User: Which surface of the target does this binder cover? The target is a DUF6455 domain-containing protein from Filomicrobium, possibly just one domain of it.

Target sequence: MDWPRFRHVERQARRLSDMIEKLDVDTLSLIRLRQGNAYAEARTKCLHCTNAAECLEWLENWPHGGEPAAFCPIISLLESCRRSSKTASNAPL

Starting binder, an 82-residue minibinder: DFDLEEIKKEIKELIKQIDKEESEIIKNNFEQYNKDFKEQINEAIENGASPGKIFEIYMVFHLEMKKMKKIIKKLIKEEKNN

Modelled complex:
């Protein structure tokens, strides 16, 4: 499994989890949101993402990017579960 | 693939160890994972994707299942500490 293409595939597959880590998103809060539907939608959107190359560039330029990438279709969802933006906490819906 | 079926079995067993309400959340995610995988494979075949491309889809879903397994284990630990 040392073929260079497979290493690229692994980097592509880790984009969502790397975004969660870099943005300091509370993963358990994200999983619990809307009875699990929020996380499921986020994963599905990342699977079909047409901006994956831009996402990888932002991740590779970390920490210089700072703020979330404008090309990420789930950025509002991730920001809602960031530890730095938990002023409202995980209020029940 | 064998690896994908093995990790699916492990996830199903781990789900039994979670509180009933939390297990419904995880089951919803698990079912959506399986639907997304099936759709990705079917679309790839319909578009004439190479065997290497299909293998990439399997790799992606296997890695995602590993992450789900870690999340479930974290939930199990949280419940035992409460």
């Amino acid at each position: 499994m040392d073929w260079p293409r497979f290493r690229h595939v692994e980097r592509q597959a880790r984009r969502l989890s790397d975004m969660i880590e870099k943005l300091d998103v509370d993963t358990l809060s994200l999983i619990r949101l809307r009875q699990g539907n929020a996380y499921a939608e986020a994963r599905t959107k990342c699977l079909h993402c047409t901006n994956a190359a831009e996402c990888l560039e932002w991740l590779e330029n970390w920490p210089h990017g700072g703020e979330p990438a404008a090309f990420c279709p789930i950025i509002s969802l991730l920001e809602s579960c960031r530890r730095s933006s938990k002023t409202a906490s995980n209020a029940p819906l | 693939d064998f690896d994908l079926e093995e990790i699916k079995k492990e996830i199903k067993e781990l789900i039994k160890q979670i509180d009933k309400e939390e297990s419904e959340i995880i089951k919803n995610n698990f079912e959506q994972y399986n639907k997304d995988f099936k759709e990705q494979i079917n679309e790839a075949i319909e578009n004439g994707a190479s065997p290497g491309k299909i293998f990439e889809i399997y790799m992606v879903f296997h890695l995602e299942m590993k992450k789900m397994k870690k999340i479930i284990k974290k939930l199990i630990k949280e419940e035992k500490n409460n």

Expert: It covers a mostly helical face. Binder helix 3 runs past target F6, V9 and A13 toward L28 and I31, while helix 2 lies along the target stretch from I31 to L47, including the loop at Q35 and G36. Target R32 and R43 supply positive charge. All structures and binding effects here are computational predictions, with no experimental measurements behind them.

User: Binder Y33 packs against and hydrogen-bonds to target R43, while binder D36 hydrogen-bonds to target T44 and touches L47. Any binding penalty from Y33Q+D36Q?

Expert: None is predicted, and no bonus either. Q33 still rests on R43, Q36 hydrogen-bonds to R43 and T44, and binder Q32 gains a hydrogen bond to R43, while binder K67 leaves target S17. One polar network seems to substitute for another. The starting design remains the running best.

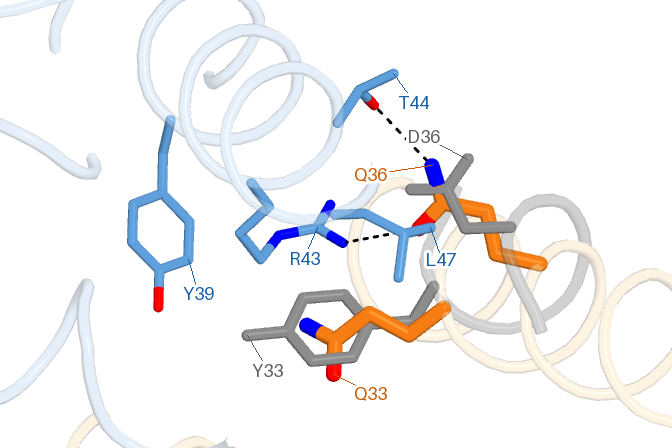
Y33Q+D36Q near target Y39, R43, T44 and L47, with old side chains gray, new ones orange and target residues blue. These views use one predicted model apiece and draw its polar contacts as dashes; the text counts only contacts that most of the models share.

User: Binder I71, in helix 3, packs against target T27 and I31. Predict the consequence of I71Q for target engagement.

Expert: Probably much weaker engagement, so the variant is dropped. No reliable bound arrangement emerges. Glutamine likely puts an amide, which needs water or hydrogen-bond partners, against a patch better served by hydrocarbon.

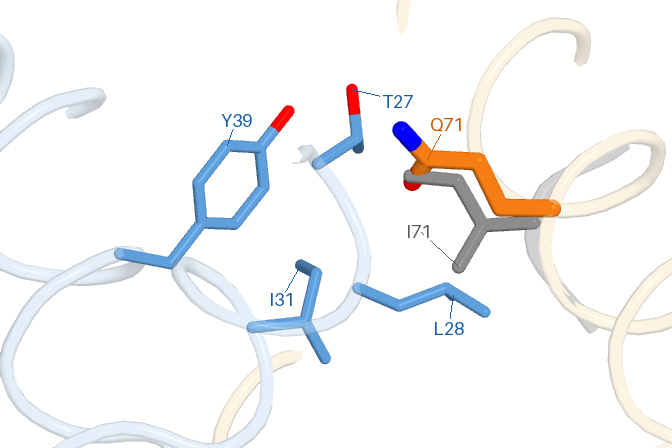
I71Q laid onto the earlier design's pose, beside target T27, L28, I31 and Y39.

User: Binder E22, in helix 2, forms a salt bridge with target R32. Should I prioritize E22D when choosing which binders to make?

Expert: Yes, predicted binding rises, and this becomes the running best. D22 keeps the bridge, and binder E56 gains one with target R5 at the far end of the interface. Aspartate may hold the same charge with less flexibility to lose on binding, or let the binder settle differently.

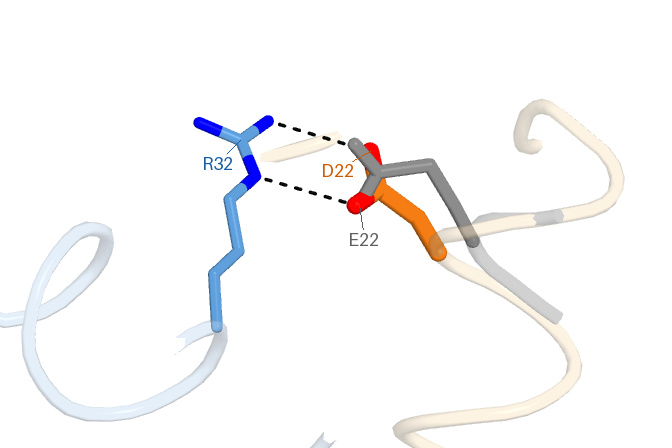
E22D beside target R32.

User: Binder I26, also in helix 2, only grazes target I31. Could I26L cost the binder some of its grip?

Expert: Yes, the modelled grip loosens sharply, so I26 stays. Leucine grazes I31 too, which explains little. Elsewhere, binder I71 loses a contact it has with target Y39 in the running best, and binder E78 loses its salt bridge to R32. Perhaps the different branching disturbs how the binder's helices sit together.

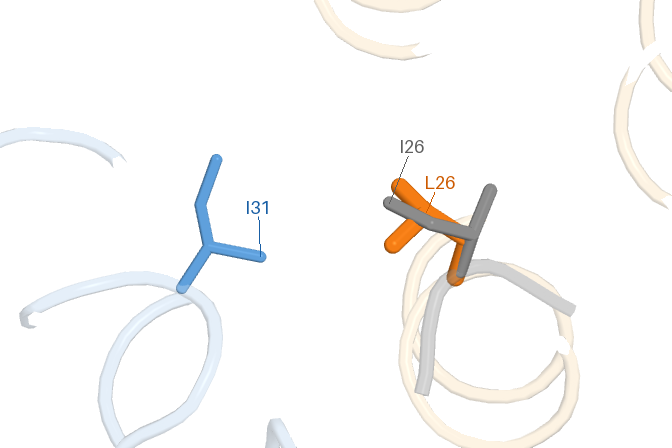
I26L beside target I31.

User: Binder N29 hydrogen-bonds to the backbone of target G36 and A40. State how N29W alters the interaction.

Expert: The predicted interaction is greatly diminished, with no dependable binding geometry, and N29 is kept. A small amide can approach the target's backbone closely. Tryptophan's bulky ring probably neither fits there nor reproduces those hydrogen bonds.

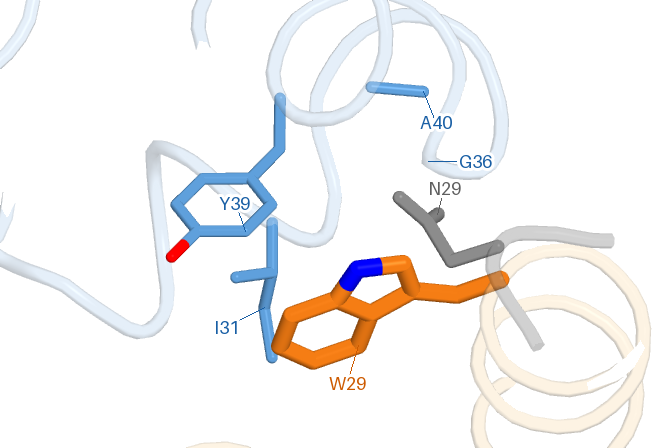
N29W near target I31, G36, Y39 and A40.

User: Along binder helix 3, F55 packs on target F6, E56 pairs with R5 and touches V9, E64 pairs with R43, and L75 rests on L28. Any binding penalty from F55L+E56R+E64D+L75I?

Expert: Yes, a large predicted penalty, and none of these is kept. The complex cannot be placed with confidence. R56 could repel target R5, D64 might fall short of R43, and both hydrophobic contacts change shape, but the blame cannot be assigned to any one replacement.

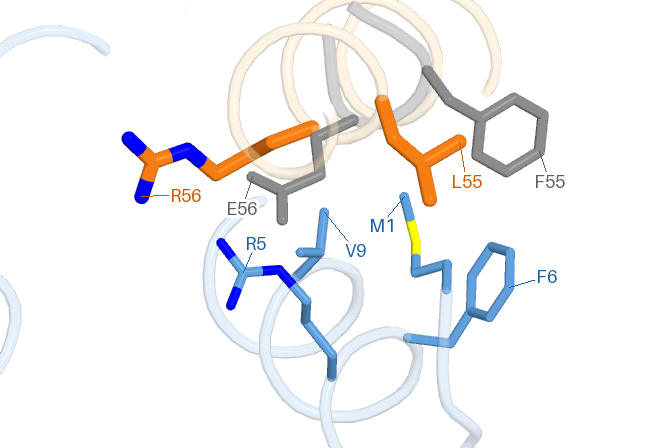
F55L and E56R laid onto the earlier design's pose, near target M1, R5, F6 and V9.

User: Take binder E56 alone, with its salt bridge to target R5 and contact with V9. Predict the consequence of E56A for target engagement.

Expert: Probably no real change in engagement, so the running best keeps E56. Alanine gives up the bridge but packs against target F6 and V9. That packing may compensate, or the bridge may contribute little, as is common for charge pairs exposed to water.

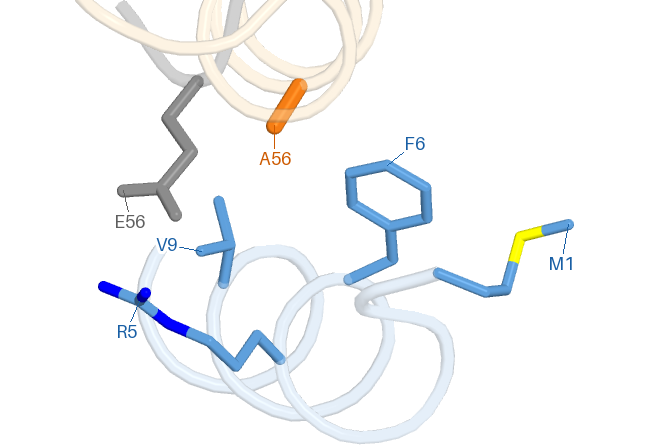
E56A near target M1, R5, F6 and V9.

User: Binder I25 packs against target I31, R32 and Q35, and binder I71 against T27, I31 and Y39. Binder K74 and E78 touch L28, with E78 also bridging to R32. Should I prioritize I25R+I71V+K74L+E78I?

Expert: No, deprioritize it; predicted binding falls steeply and no trustworthy pose remains, so the running best stands. The variant brings a positive charge near target R32, removes one of its acidic partners and trims the packing at I31. Any of these could contribute.

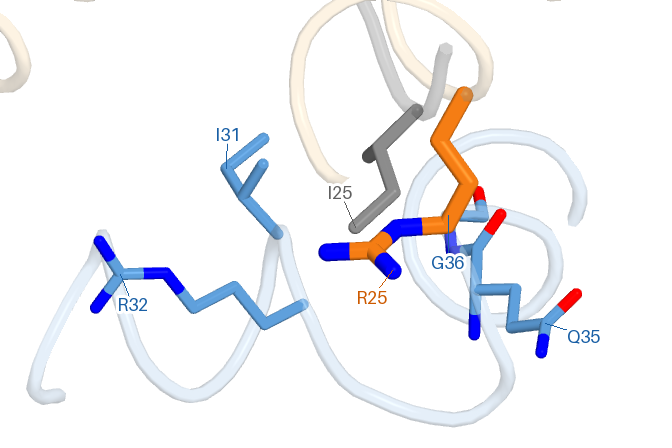
I25R laid onto the earlier design's pose, near target I31, R32, Q35 and G36.

User: In the running best, binder K67 in helix 3 only brushes target S17 and Y39. Could K67I cost some grip?

Expert: No, the predicted grip tightens, making this the running best. I67 lightly touches A13, S17 and Y39, while binder I71 loses its Y39 contact. Those changes hardly explain the gain, though an uncharged side chain may be easier than lysine to shield from water here.

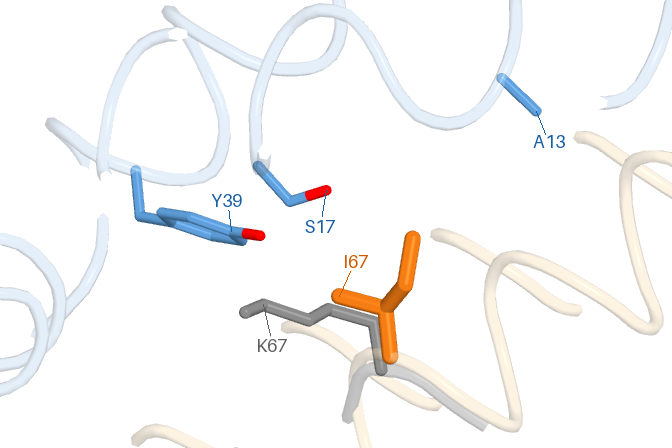
K67I near target A13, S17 and Y39.

User: Binder D36 now forms a salt bridge with target R43, and binder I71 packs on I31. State how D36H+I71K alters the interaction.

Expert: It is heavily diminished in the prediction, which finds no convincing docked arrangement. Both replacements are discarded. Lysine against hydrophobic I31 echoes the trouble with I71Q, but histidine also removes the charge that pairs with R43, so the effects are not separable.

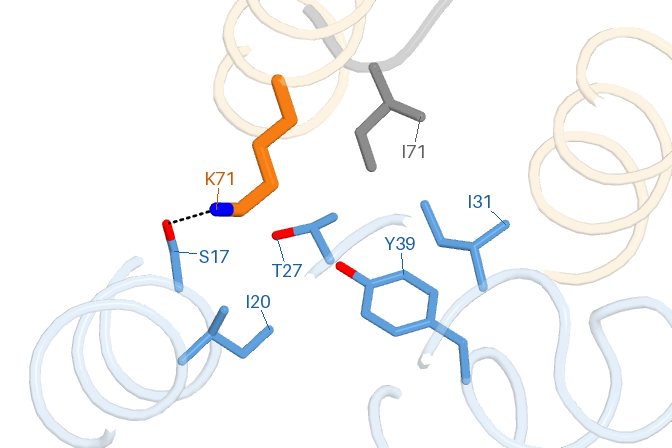
I71K near target S17, I20, T27, I31 and Y39.

User: Binder I25 still contacts target I31, R32 and Q35, and binder E56 touches V9 and pairs with R5. Any binding penalty from I25Q+E56Y?

Expert: Yes, a severe computed penalty, with the binder's placement left uncertain. Neither is carried forward. Glutamine may be too polar beside I31, and although position 56 accepts alanine, a large tyrosine could crowd the target.

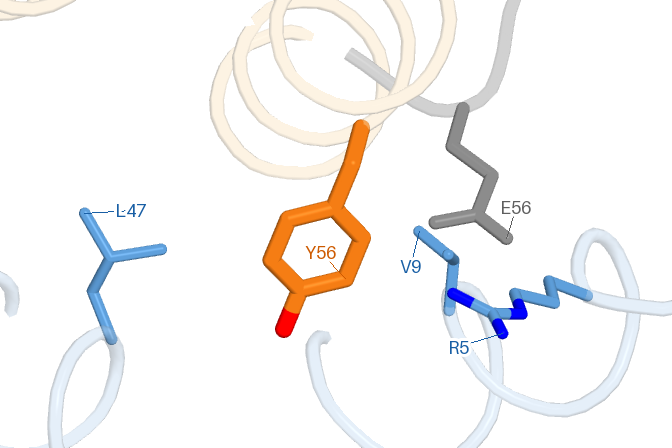
E56Y near target R5, V9 and L47.

User: Binder Q32 has no lasting target contact, Y33 packs on target R43, I71 packs on I31, and E79 just skims R32. Predict the consequence of Q32S+Y33F+I71L+E79R for target engagement.

Expert: Probably weaker engagement, so the running best is unchanged. F33 stays on R43, L71 contacts T27, I31 and Y39, and neither S32 nor R79 engages steadily. Binder N29 regains a hydrogen bond to the G36 backbone, but D36 loses its bridge to R43. That loss, or added positive charge near target R32, might outweigh the broader packing.

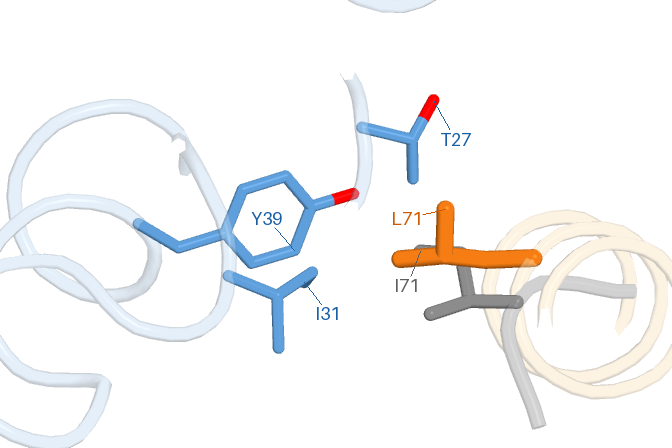
I71L beside target T27, I31 and Y39.

User: Binder L75, late in helix 3, packs against target L28. Should I prioritize L75E?

Expert: No, expected binding drops a long way, and L75 stays. The prediction settles on no clear binding mode. Pressing a carboxylate against leucine probably strips away its water without offering anything in return, even with R32 nearby.

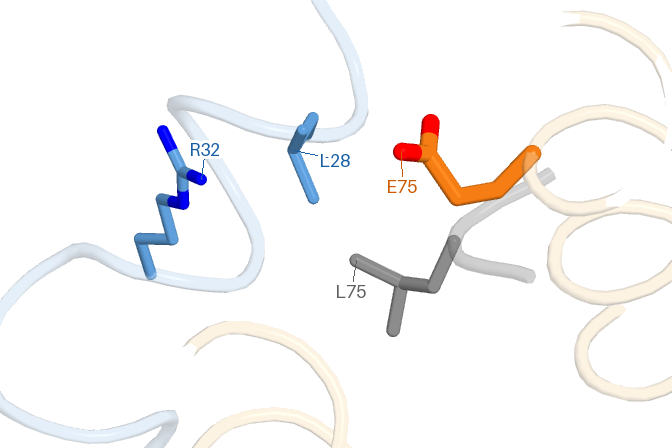
L75E near target L28 and R32.

User: Back to binder I25, which sits against target I31, R32 and Q35. Could I25L cost some grip?

Expert: Yes, the modelled grip loosens, and the variant is set aside. Leucine keeps I31 and R32 but loses Q35, although binder I71 recovers its Y39 contact. Both side chains are hydrophobic, so shape probably matters: isoleucine branches at the beta carbon, closer to the backbone.

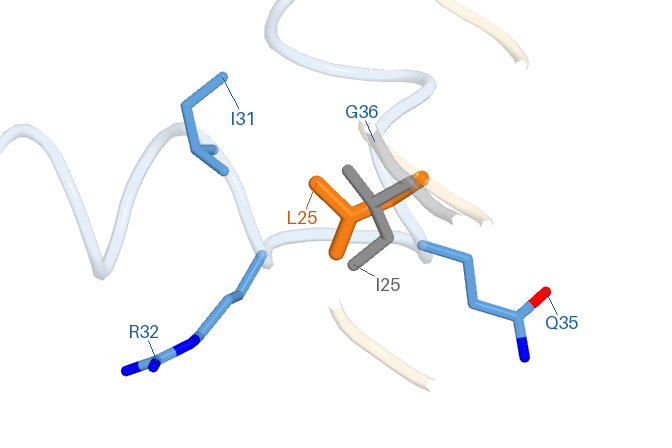
I25L near target I31, R32, Q35 and G36.

User: Binder Y33 packs on target R43, and G52 in helix 3 makes no consistent target contact. State how Y33Q+G52T alters the interaction.

Expert: The predicted interaction is enhanced, and the pair enters the running best. Q33 still lies against R43, while T52 adds packing on target R5 and F6. Giving position 52 a side chain is a plausible source of the gain, though neither replacement is tested alone.

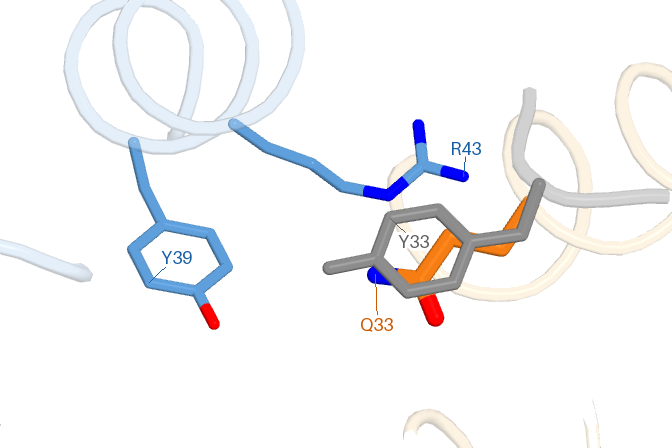
Y33Q beside target Y39 and R43.

User: Binder I25 contacts target I31, R32 and Q35, Q33 rests on R43, N34 has no stable target contact, and L63 packs on A13. Any binding penalty from I25V+Q33F+N34S+L63T?

Expert: None; the prediction is a bonus, and all four are kept. V25 holds I31 and Q35, F33 spreads across Y39, A40 and R43, T63 touches E10 and A13, and S34 stays uninvolved. Binder N29 hydrogen-bonds to the G36 backbone again, F55 reaches M1, and K66 bridges to E10, while M59 leaves V9. Valine's beta branching and the ring's wider coverage may both help, but the credit belongs to the set.

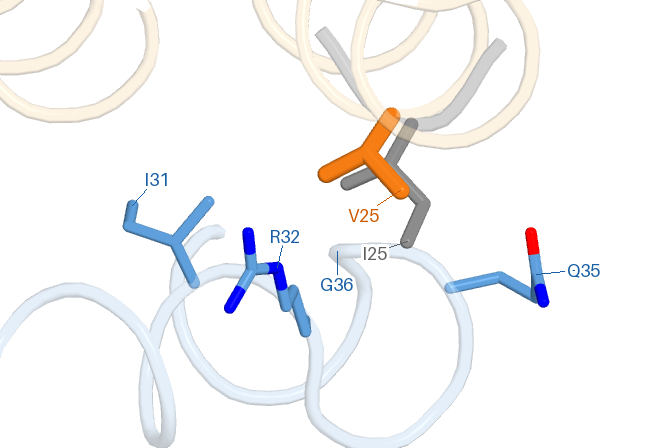
I25V near target I31, R32, Q35 and G36.

User: Which design is best overall, and what does this target want from a binder?

Expert: That last variant, which is predicted to bind far better than the start, with a confidently modelled interface. It differs from the start by E22D+I25V+Y33F+N34S+G52T+L63T+K67I.

Final sequence: DFDLEEIKKEIKELIKQIDKEDSEVIKNNFEQFSKDFKEQINEAIENGASPTKIFEIYMVFHTEMKIMKKIIKKLIKEEKNN

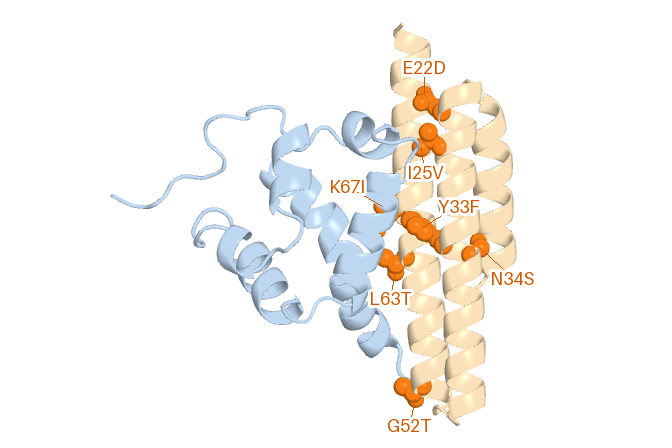
The final complex, with the target pale blue, the binder pale orange and side chains that differ from the start as orange spheres.

The predictions favor hydrophobic packing on target L28 and I31, supplied by binder I71, L75 and a beta-branched valine or isoleucine at 25. They favor isoleucine at binder 26 and 67, and the small amide of N29 against the G36 backbone. In the best design, binder F33 covers target Y39, A40 and R43, while T52, F55 and M59 cover the region around F6.

Acidic side chains face the target's arginines: binder D22 and E78 at R32, and D36 and E64 at R43, although the bridge from E56 to R5 appears dispensable. The predictions argue against polar or charged residues at binder 71 and 75, a bulky ring at 29, and even the seemingly mild change from isoleucine to leucine at 25 or 26.